The target was esterase FUS5 from Apioideae, possibly just one domain of it.

Target sequence: MKKSKVLCLHGGTSSAAHFKEQLQIWPSNVLEEMDLVFLDGPFLIDNIKVPTFRWYDTQDATKLDSTFNQSIAYIEETMAKLGPFDGVLGFSQGACIAAALPGMQAQH

Starting nanobody, numbered sequentially along the chain: QVQLVETGGGLVQPGGSLRLSCTASGFSLSTYNVTWYRQAPGKQRELVAVIGVIDGKTNYTDSVRGRFTISRDNTKNMVYLQMNSLKPEDTAVYYCNVLADLSWGQGTQVTVSS

Computed backbone of the complex, before any changes:
């Protein structure tokens, strides 16, 4: 039986490690059925005690579209290299990214 | 499967220096954030340093800030951890990785002892 391979995208100002901790509250029998791959966003937030990341800039409107598109490209390259993936699981900012990926878009 | 190789560890006196190297076979480090972790005996693996993919920003855990420097050489597909002013509490196996829980290499042992 092949496990479902799922790419996990953390929320804004967070990390792959933090998202992995959050998901550990799920029942172990659910987690055992999946191959979860946790990815840090490409934009490192420096000068804080715990390294954290974001997927796009929500505070500077001039950068929002470009950072969003950079993150989409980054994720697509990652999925191509480490795939195939059966799904994407996103939280908050990561969910917005997941909704924009090919085959993952939702009506608004 | 991604394979990461860590080298450069060794035995060194307090106050000494080491440079650790990270490379990957069949995988370009230039397109990912690269993170150094360490694990001391009986402890959880902890993050040490990160170098970002987009703009080369770096960050460090407080215990190594100012002493360790992470850097990247994309032409050699290498990431380095320069460790200066080493202390006994830096003794650990050091690992590099590009994803939080992908495949881990064997690591490289750093031992700081007088």
């Amino acid at each position: 039986m092949k496990k479902s391979k799922v790419l996990c995208l953390h929320g804004g100002t967070s990390s792959a490690a933090h998202f992995k901790e959050q998901l550990q509250i799920w029942p172990s029998n659910v987690l055992e059925e999946m191959d979860l791959v946790f990815l840090d966003g490409p934009f490192l937030i420096d000068n804080i005690k715990v390294p954290t990341f974001r997927w796009y800039d929500t505070q500077d409107a001039t950068k929002l579209d470009s950072t969003f598109n950079q993150s989409i490209a980054y994720i697509e390259e990652t999925m191509a290299k480490l795939g195939p993936f059966d799904g994407v699981l996103g939280f908050s900012q990561g969910a917005c990214i997941a909704a924009a990926l090919p085959g993952m878009q939702a009506q608004h | 499967q991604v394979q990461l190789v860590e080298t450069g560890g060794g035995l060194v006196q307090p106050g000494g220096s080491l440079r650790l190297s990270c490379t990957a076979s069949g995988f370009s480090l230039s397109t990912y954030n690269v993170t150094w972790y360490r694990q001391a005996p009986g402890k959880q693996r902890e993050l040490v340093a990160v170098i970002g993919v987009i703009d080369g920003k770096t960050n460090y855990t407080d215990s190594v800030r100012g002493r360790f420097t992470i850097s990247r050489d994309n032409t050699k597909n290498m990431v380095y951890l320069q460790m200066n002013s080493l202390k006994p509490e830096d003794t650990a196996v050091y690992y590099c990785n590009v994803l939080a829980d992908l495949s881990w290499g064997q690591g490289t042992q750093v031992t700081v002892s007088s």

All structures and outcomes described here were computed, and none was measured in the lab.

## Lys57Val

The first mutant changed the binder's Lys57, a CDR2 residue that rested against the target's Asp46, to valine. It ranked lower than the starting design. Its position on the target was uncertain, so the contacts offered no explanation.

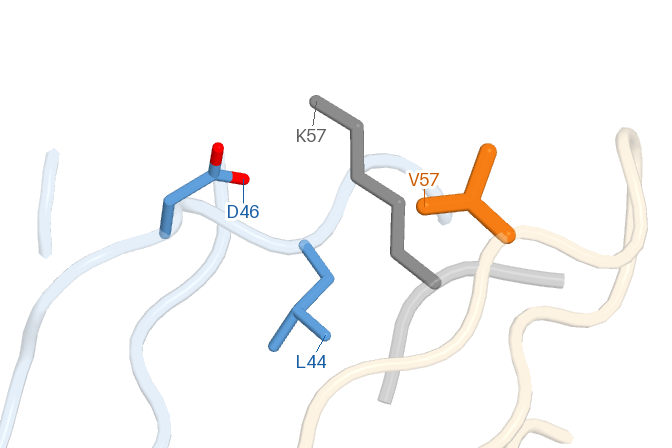
Lys57Val near target Leu44 and Asp46, with the old side chain in gray, the new one in orange and target residues in blue. The close-ups each come from a single predicted structure, whose polar contacts are dashed; the text counts only contacts that most of the models share.

## Asn33Ile, Lys57Glu and Leu99Tyr

In CDR1, Asn33 hydrogen-bonded to the target's Gly41 backbone and touched its Phe53. Lys57 met target Asp46, and Leu99 in CDR3 met target Leu39. Replacing all three was predicted to impair binding. No reliable binding mode emerged, and no single mutation could be blamed.

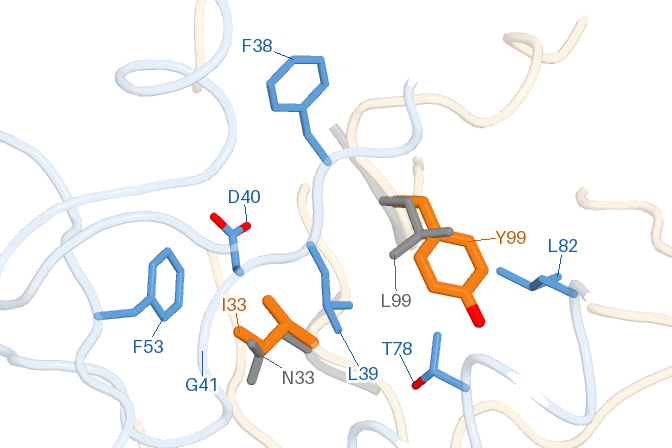
Asn33Ile and Leu99Tyr, overlaid on the earlier pose, near target Leu39, Gly41 and Phe53.

## Thr31Val, Asn33Ile and Val50Ala

Thr31 in CDR1 grazed target Tyr74 and Lys81, Asn33 held target Gly41 and Phe53, and Val50 in CDR2 lay against target Leu44, Pro51 and Phe53. This mutant scored below the start. It could not be placed with confidence, leaving the cause open.

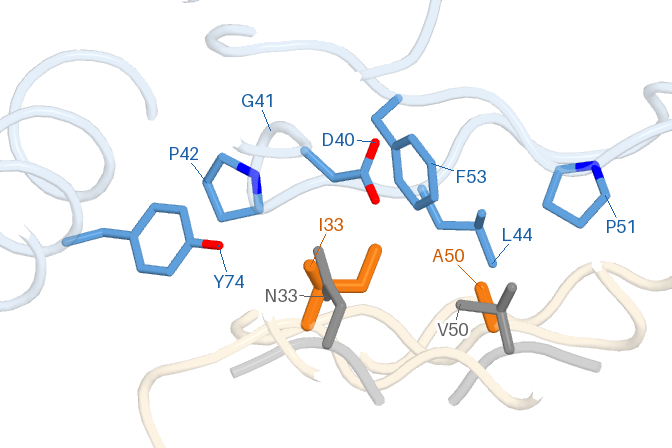
Asn33Ile and Val50Ala near target Gly41, Leu44, Pro51 and Phe53.

## Asn33Arg

Here Asn33, the partner of target Gly41 and Phe53, was changed alone. The mutation was expected to reduce affinity. The pose was unresolved, but arginine may have been too long to reproduce asparagine's hydrogen bond to the backbone.

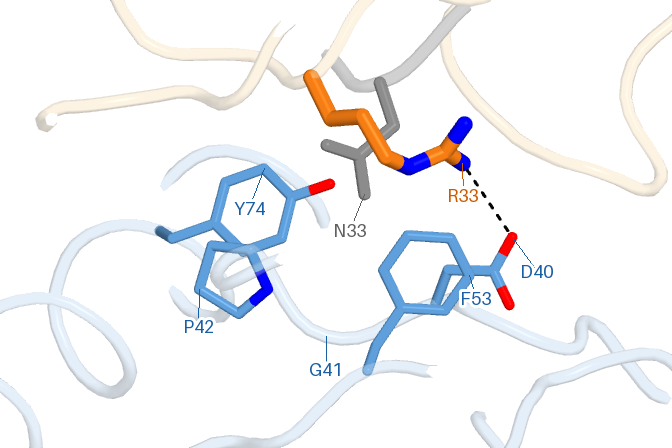
Asn33Arg near target Asp40, Gly41 and Phe53.

## Tyr32Lys and Asp101Tyr

Tyr32 in CDR1 leaned on Tyr74 and Thr78 of a target helix, while Asp101 in CDR3 formed a salt bridge with target Lys20. The mutant ranked lower and had no dependable pose. Losing the ring at 32 or the charge at 101 could have been responsible.

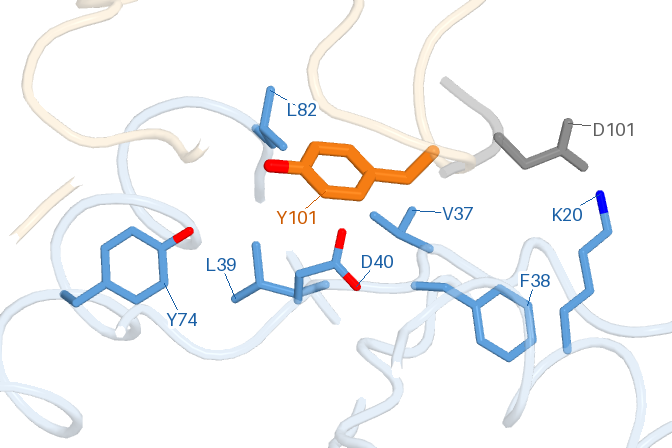
Asp101Tyr near target Lys20, Val37 and Phe38.

## Leu99Asn and Asp101Glu

These CDR3 mutations replaced the residues facing target Leu39 and Lys20. The mutant ranked about level with the start and was not kept. Asn99 hydrogen-bonded to the target's Phe38 backbone, and Glu101 touched that residue while preserving the salt bridge. Either acid, it seemed, could pair with Lys20.

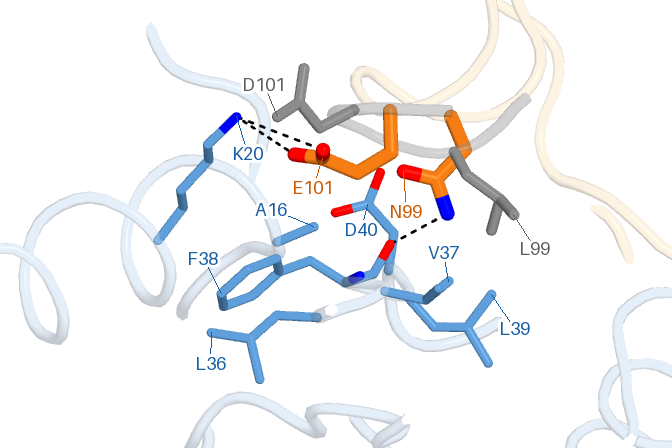
Asp101Glu and Leu99Asn near target Lys20, Phe38 and Leu39.

## Asn59His

Asn59 in CDR2 hydrogen-bonded to the backbone of Ile48 in a target loop. With histidine there, the modelled interface improved greatly, making this the best design so far.

His59 hydrogen-bonded to target Asp46 and the Asn47 backbone, and lay against target Val50 and Pro51. Nearby, the binder's Arg65 bonded to the target's Ile48 backbone, and Lys57 reached target Leu44. Histidine probably suited this mixed surface because its ring offers both polar nitrogens and a flat face.

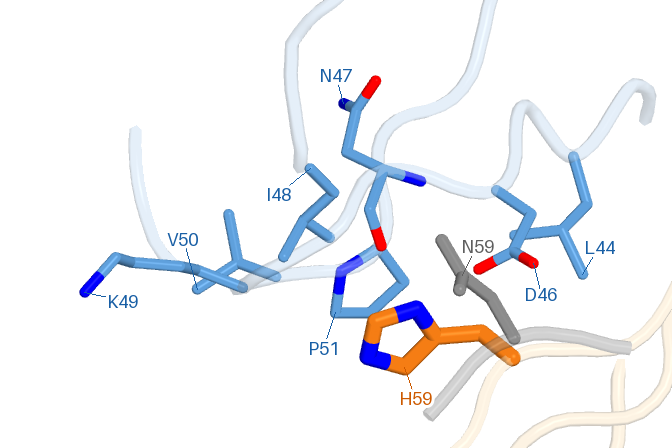
Asn59His near target Asp46, Asn47, Val50 and Pro51.

## Asp101Ser

In the His59 design, Asp101 paired with target Lys20 and hydrogen-bonded to the target's Phe38 backbone. Serine was predicted to impair binding. Short and uncharged, it only brushed target Val37 and Phe38, suggesting that the carboxylate mattered. The binder's His59 and Arg65 also lost their bonds to the target backbone.

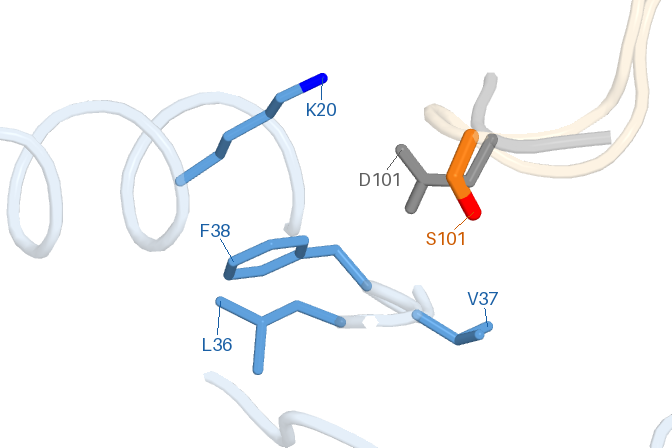
Asp101Ser near target Lys20, Val37 and Phe38.

## Lys57Phe

Lys57 now sat against target Leu44. The phenylalanine mutant scored far below the best design so far and had no well-defined pose. As with valine, a more hydrophobic side chain did not help, perhaps because lysine's flexibility or charge was useful.

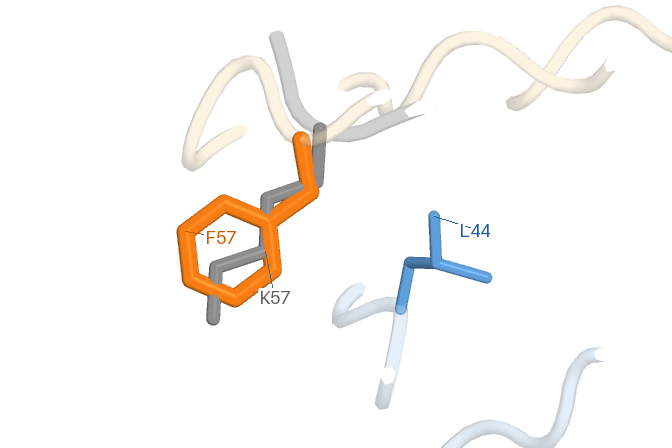
Lys57Phe beside target Leu44.

## Thr31Phe and Leu99Val

Thr31 skimmed target Tyr74 and Glu77, while Leu99 contacted target Leu39 and Leu82. Together, the mutations were expected to enhance affinity, and both were carried forward. Phe31 settled against Glu77, and Val99 retained only Leu82. Better coverage of the helix may have helped, though neither mutation was tested alone.

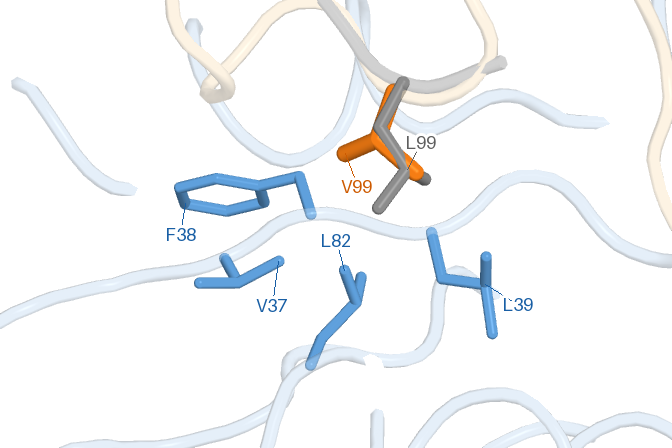
Leu99Val near target Leu39 and Leu82.

## Phe27Thr, Tyr32Trp and Gly56Asp

In CDR1, Phe27 touched target Lys81 and Tyr32 touched target Thr78. Gly56 in CDR2 had no consistent partner. This mutant ranked much higher and became the best design so far.

Trp32 spanned target Thr78 and Leu82, and its neighbor Phe31 gained target Tyr74, Thr78 and Lys81. Thr27 only grazed Lys81, and Asp56 made no lasting contact. Broader aromatic packing along the helix was a plausible reason, but the credit belonged to the set.

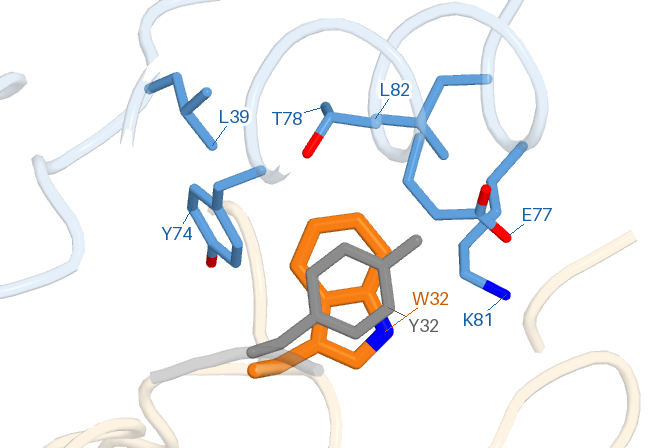
Tyr32Trp near target Tyr74, Thr78 and Leu82.

## Phe31Ser, Asp55Gly and His59Asn

Phe31 covered target Tyr74, Glu77, Thr78 and Lys81, and His59 engaged target Asn47, Val50 and Pro51. Asp55 in CDR2 lacked a stable contact. Predicted binding was essentially unchanged, and the mutations were not adopted.

Ser31 hydrogen-bonded to target Lys81. Asn59 touched target Leu44 and Pro51 and bonded to the Ile45 and Ile48 backbones. These contacts may have made up for the lost rings.

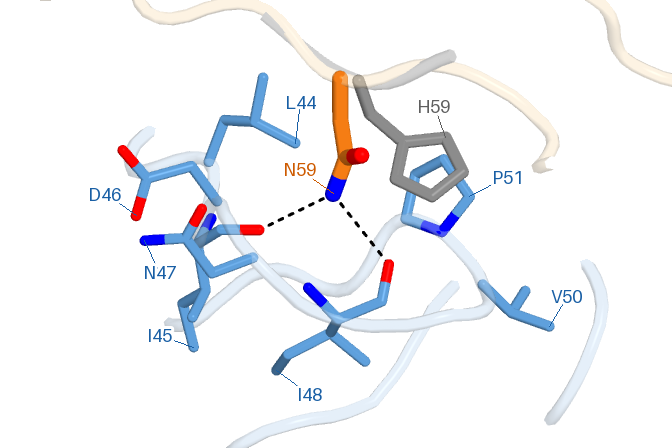
His59Asn near target Leu44, Ile45, Ile48 and Pro51.

## Gly52Leu, Val53Ala and Asp101Thr

In CDR2, Gly52 brushed target Leu44, and Val53 rested on target Pro42 and Tyr74. Asp101 engaged target Lys20, Val37 and Phe38. The modelled interface deteriorated sharply.

Leu52 reached target Phe43 and Leu44, but Ala53 lost its hold and Thr101 made no salt bridge. The binder's Leu47 and Val50 also came away from target Pro51. The losses apparently outweighed the new packing.

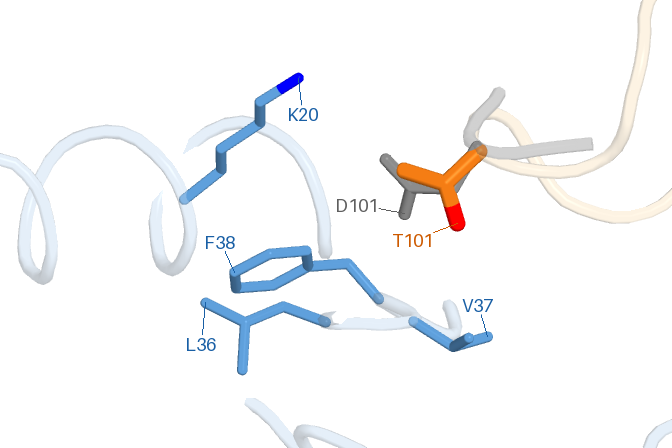
Asp101Thr near target Lys20, Val37 and Phe38.

## Thr27Phe and Phe31Ser

Thr27 scarcely reached target Lys81, whereas Phe31 lay across the target helix. The mutant scored below the best design so far. Phe27 found no steady partner, and Ser31 merely skimmed target Tyr74 and Glu77, this time without bonding to Lys81. Trp32 shifted from target Leu82 toward Tyr74. The lost packing was probably not fully replaced.

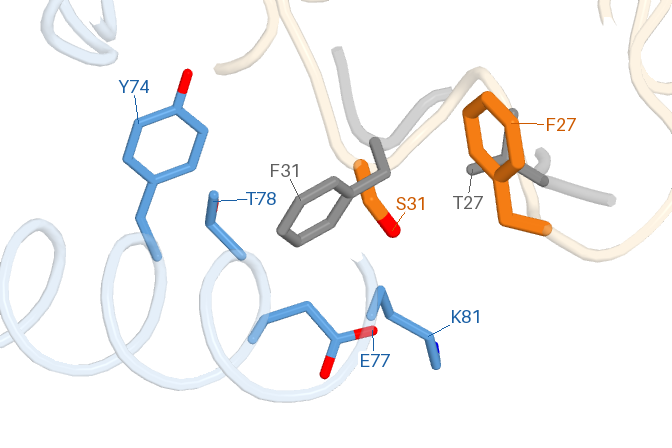
Phe31Ser and Thr27Phe near target Tyr74, Glu77, Thr78 and Lys81.

## Asn33Trp

Asn33 still bonded to the target's Gly41 backbone and touched its Phe53. Tryptophan was expected to reduce affinity substantially. Like every other mutant at this position, it lacked a reliable pose, suggesting a site suited to a compact hydrogen-bonding side chain.

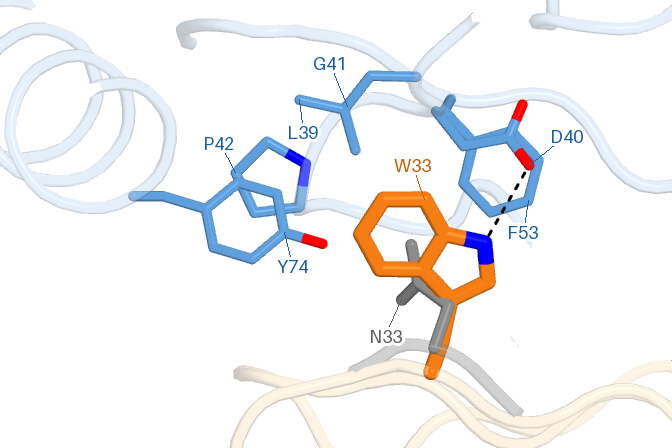
Asn33Trp near target Gly41, Pro42 and Phe53.

## Ile51Thr, Thr58Ile and Asp101Ile

Ile51 and Thr58 in CDR2 lightly touched target Leu44, while Asp101 held target Lys20, Val37 and Phe38. The mutant ranked lower. Positions 51 and 58 stayed peripheral, Ile101 only grazed target Leu82, and the binder's Leu102 lost contact with that residue. The missing acid was again a likely contributor.

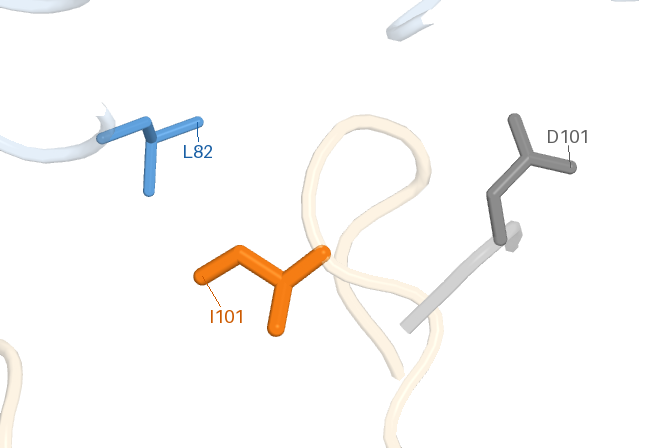
Asp101Ile near target Leu82, with the old binder overlaid on the new pose.

## Phe31Leu, Lys57Met and Asp101Pro

Phe31 covered the target helix, Lys57 met target Leu44, and Asp101 bridged to target Lys20. The combination was predicted to impair binding severely. Met57 kept Leu44, but Leu31 held only target Glu77, and Pro101 had no stable partner. Weakening two patches at once could explain the drop.

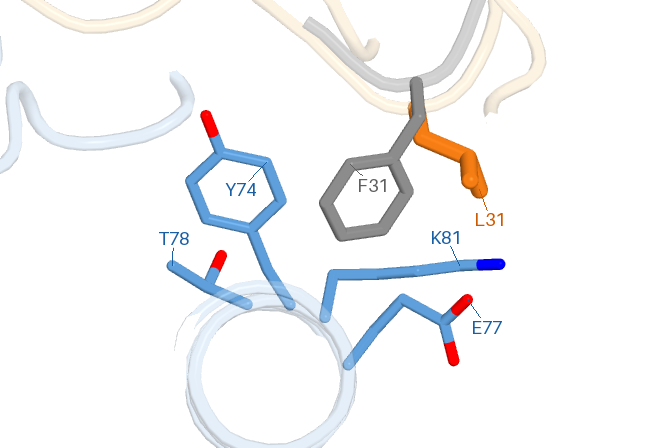
Phe31Leu near target Tyr74, Glu77, Thr78 and Lys81.

## Lys57Tyr, His59Thr and Leu102Met

Lys57 touched target Leu44, His59 engaged target Asn47, Val50 and Pro51, and Leu102 in CDR3 met target Leu82. This mutant scored far below the best design so far.

Tyr57 and Met102 kept the same partners. Thr59 touched target Leu44 and Pro51 and hydrogen-bonded to Asp46, which also gained a salt bridge from the binder's Arg65. Although Asp101 lost target Val37, the contacts did not readily explain so large a fall.

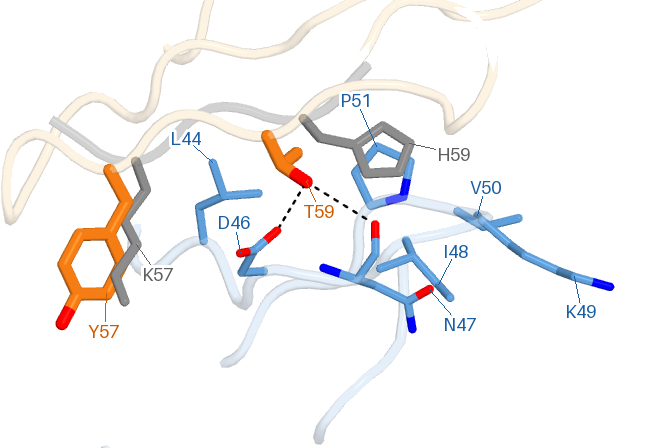
His59Thr and Lys57Tyr near target Leu44, Asp46 and Pro51.

## Val50Trp and His59Val

The binder's Val50 sat against target Leu44 and Pro51, while His59 held the target loop around Asn47. The modelled interface deteriorated markedly. Both new residues touched Leu44, and Trp50 reached target Phe53, but neither held Pro51. Asn33 lost its bond to target Gly41, and Val53 left target Pro42, possibly because the bulky tryptophan displaced them.

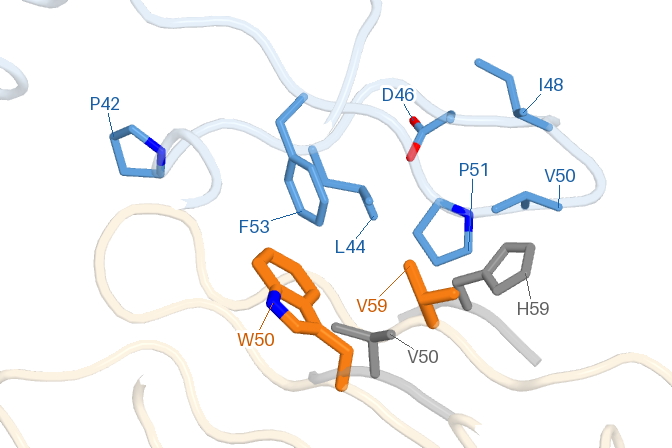
His59Val and Val50Trp near target Leu44, Pro51 and Phe53.

## What the predictions favor

The best design overall carried Phe27Thr, Thr31Phe, Tyr32Trp, Gly56Asp, Asn59His and Leu99Val. It ranked far higher than the start, with a confidently predicted interface.

Final sequence: QVQLVETGGGLVQPGGSLRLSCTASGTSLSFWNVTWYRQAPGKQRELVAVIGVIDDKTHYTDSVRGRFTISRDNTKNMVYLQMNSLKPEDTAVYYCNVVADLSWGQGTQVTVSS

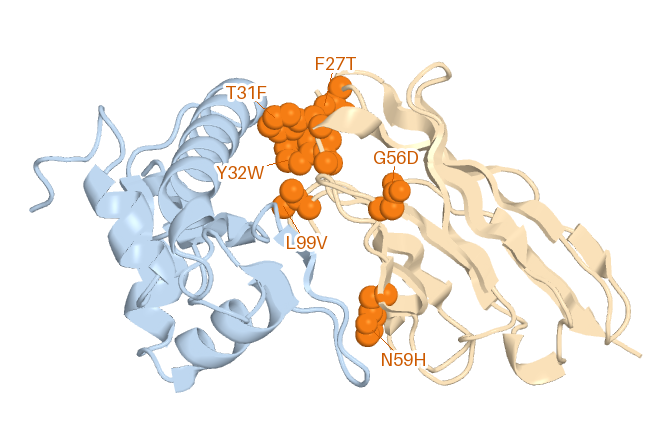
The final complex, with the target in pale blue, the binder in pale orange and side chains that differ from the start as orange spheres.

Along the target helix from Tyr74 to Leu82, the predictions favor broad aromatic side chains at binder positions 31 and 32, supported by Leu102. At the target's Asp46 to Pro51 loop, they favor histidine at 59, the only mutation that improved the design by itself. Ser31 and Asn59 matched these choices in one combination that brought new hydrogen bonds.

The predictions also favor keeping Asn33 for the target's Gly41 backbone and an acid at 101 for its Lys20. The binder's Val50, Val53 and Ile54 supply modestly sized hydrophobic groups for target Pro42, Phe43 and Leu44, with Lys57 alongside.

The changes to avoid are replacing Asn33, removing the charge at 101 and making position 57 hydrophobic. Resizing the binder's Val50 also looks unfavorable, though it was only tried together with other mutations.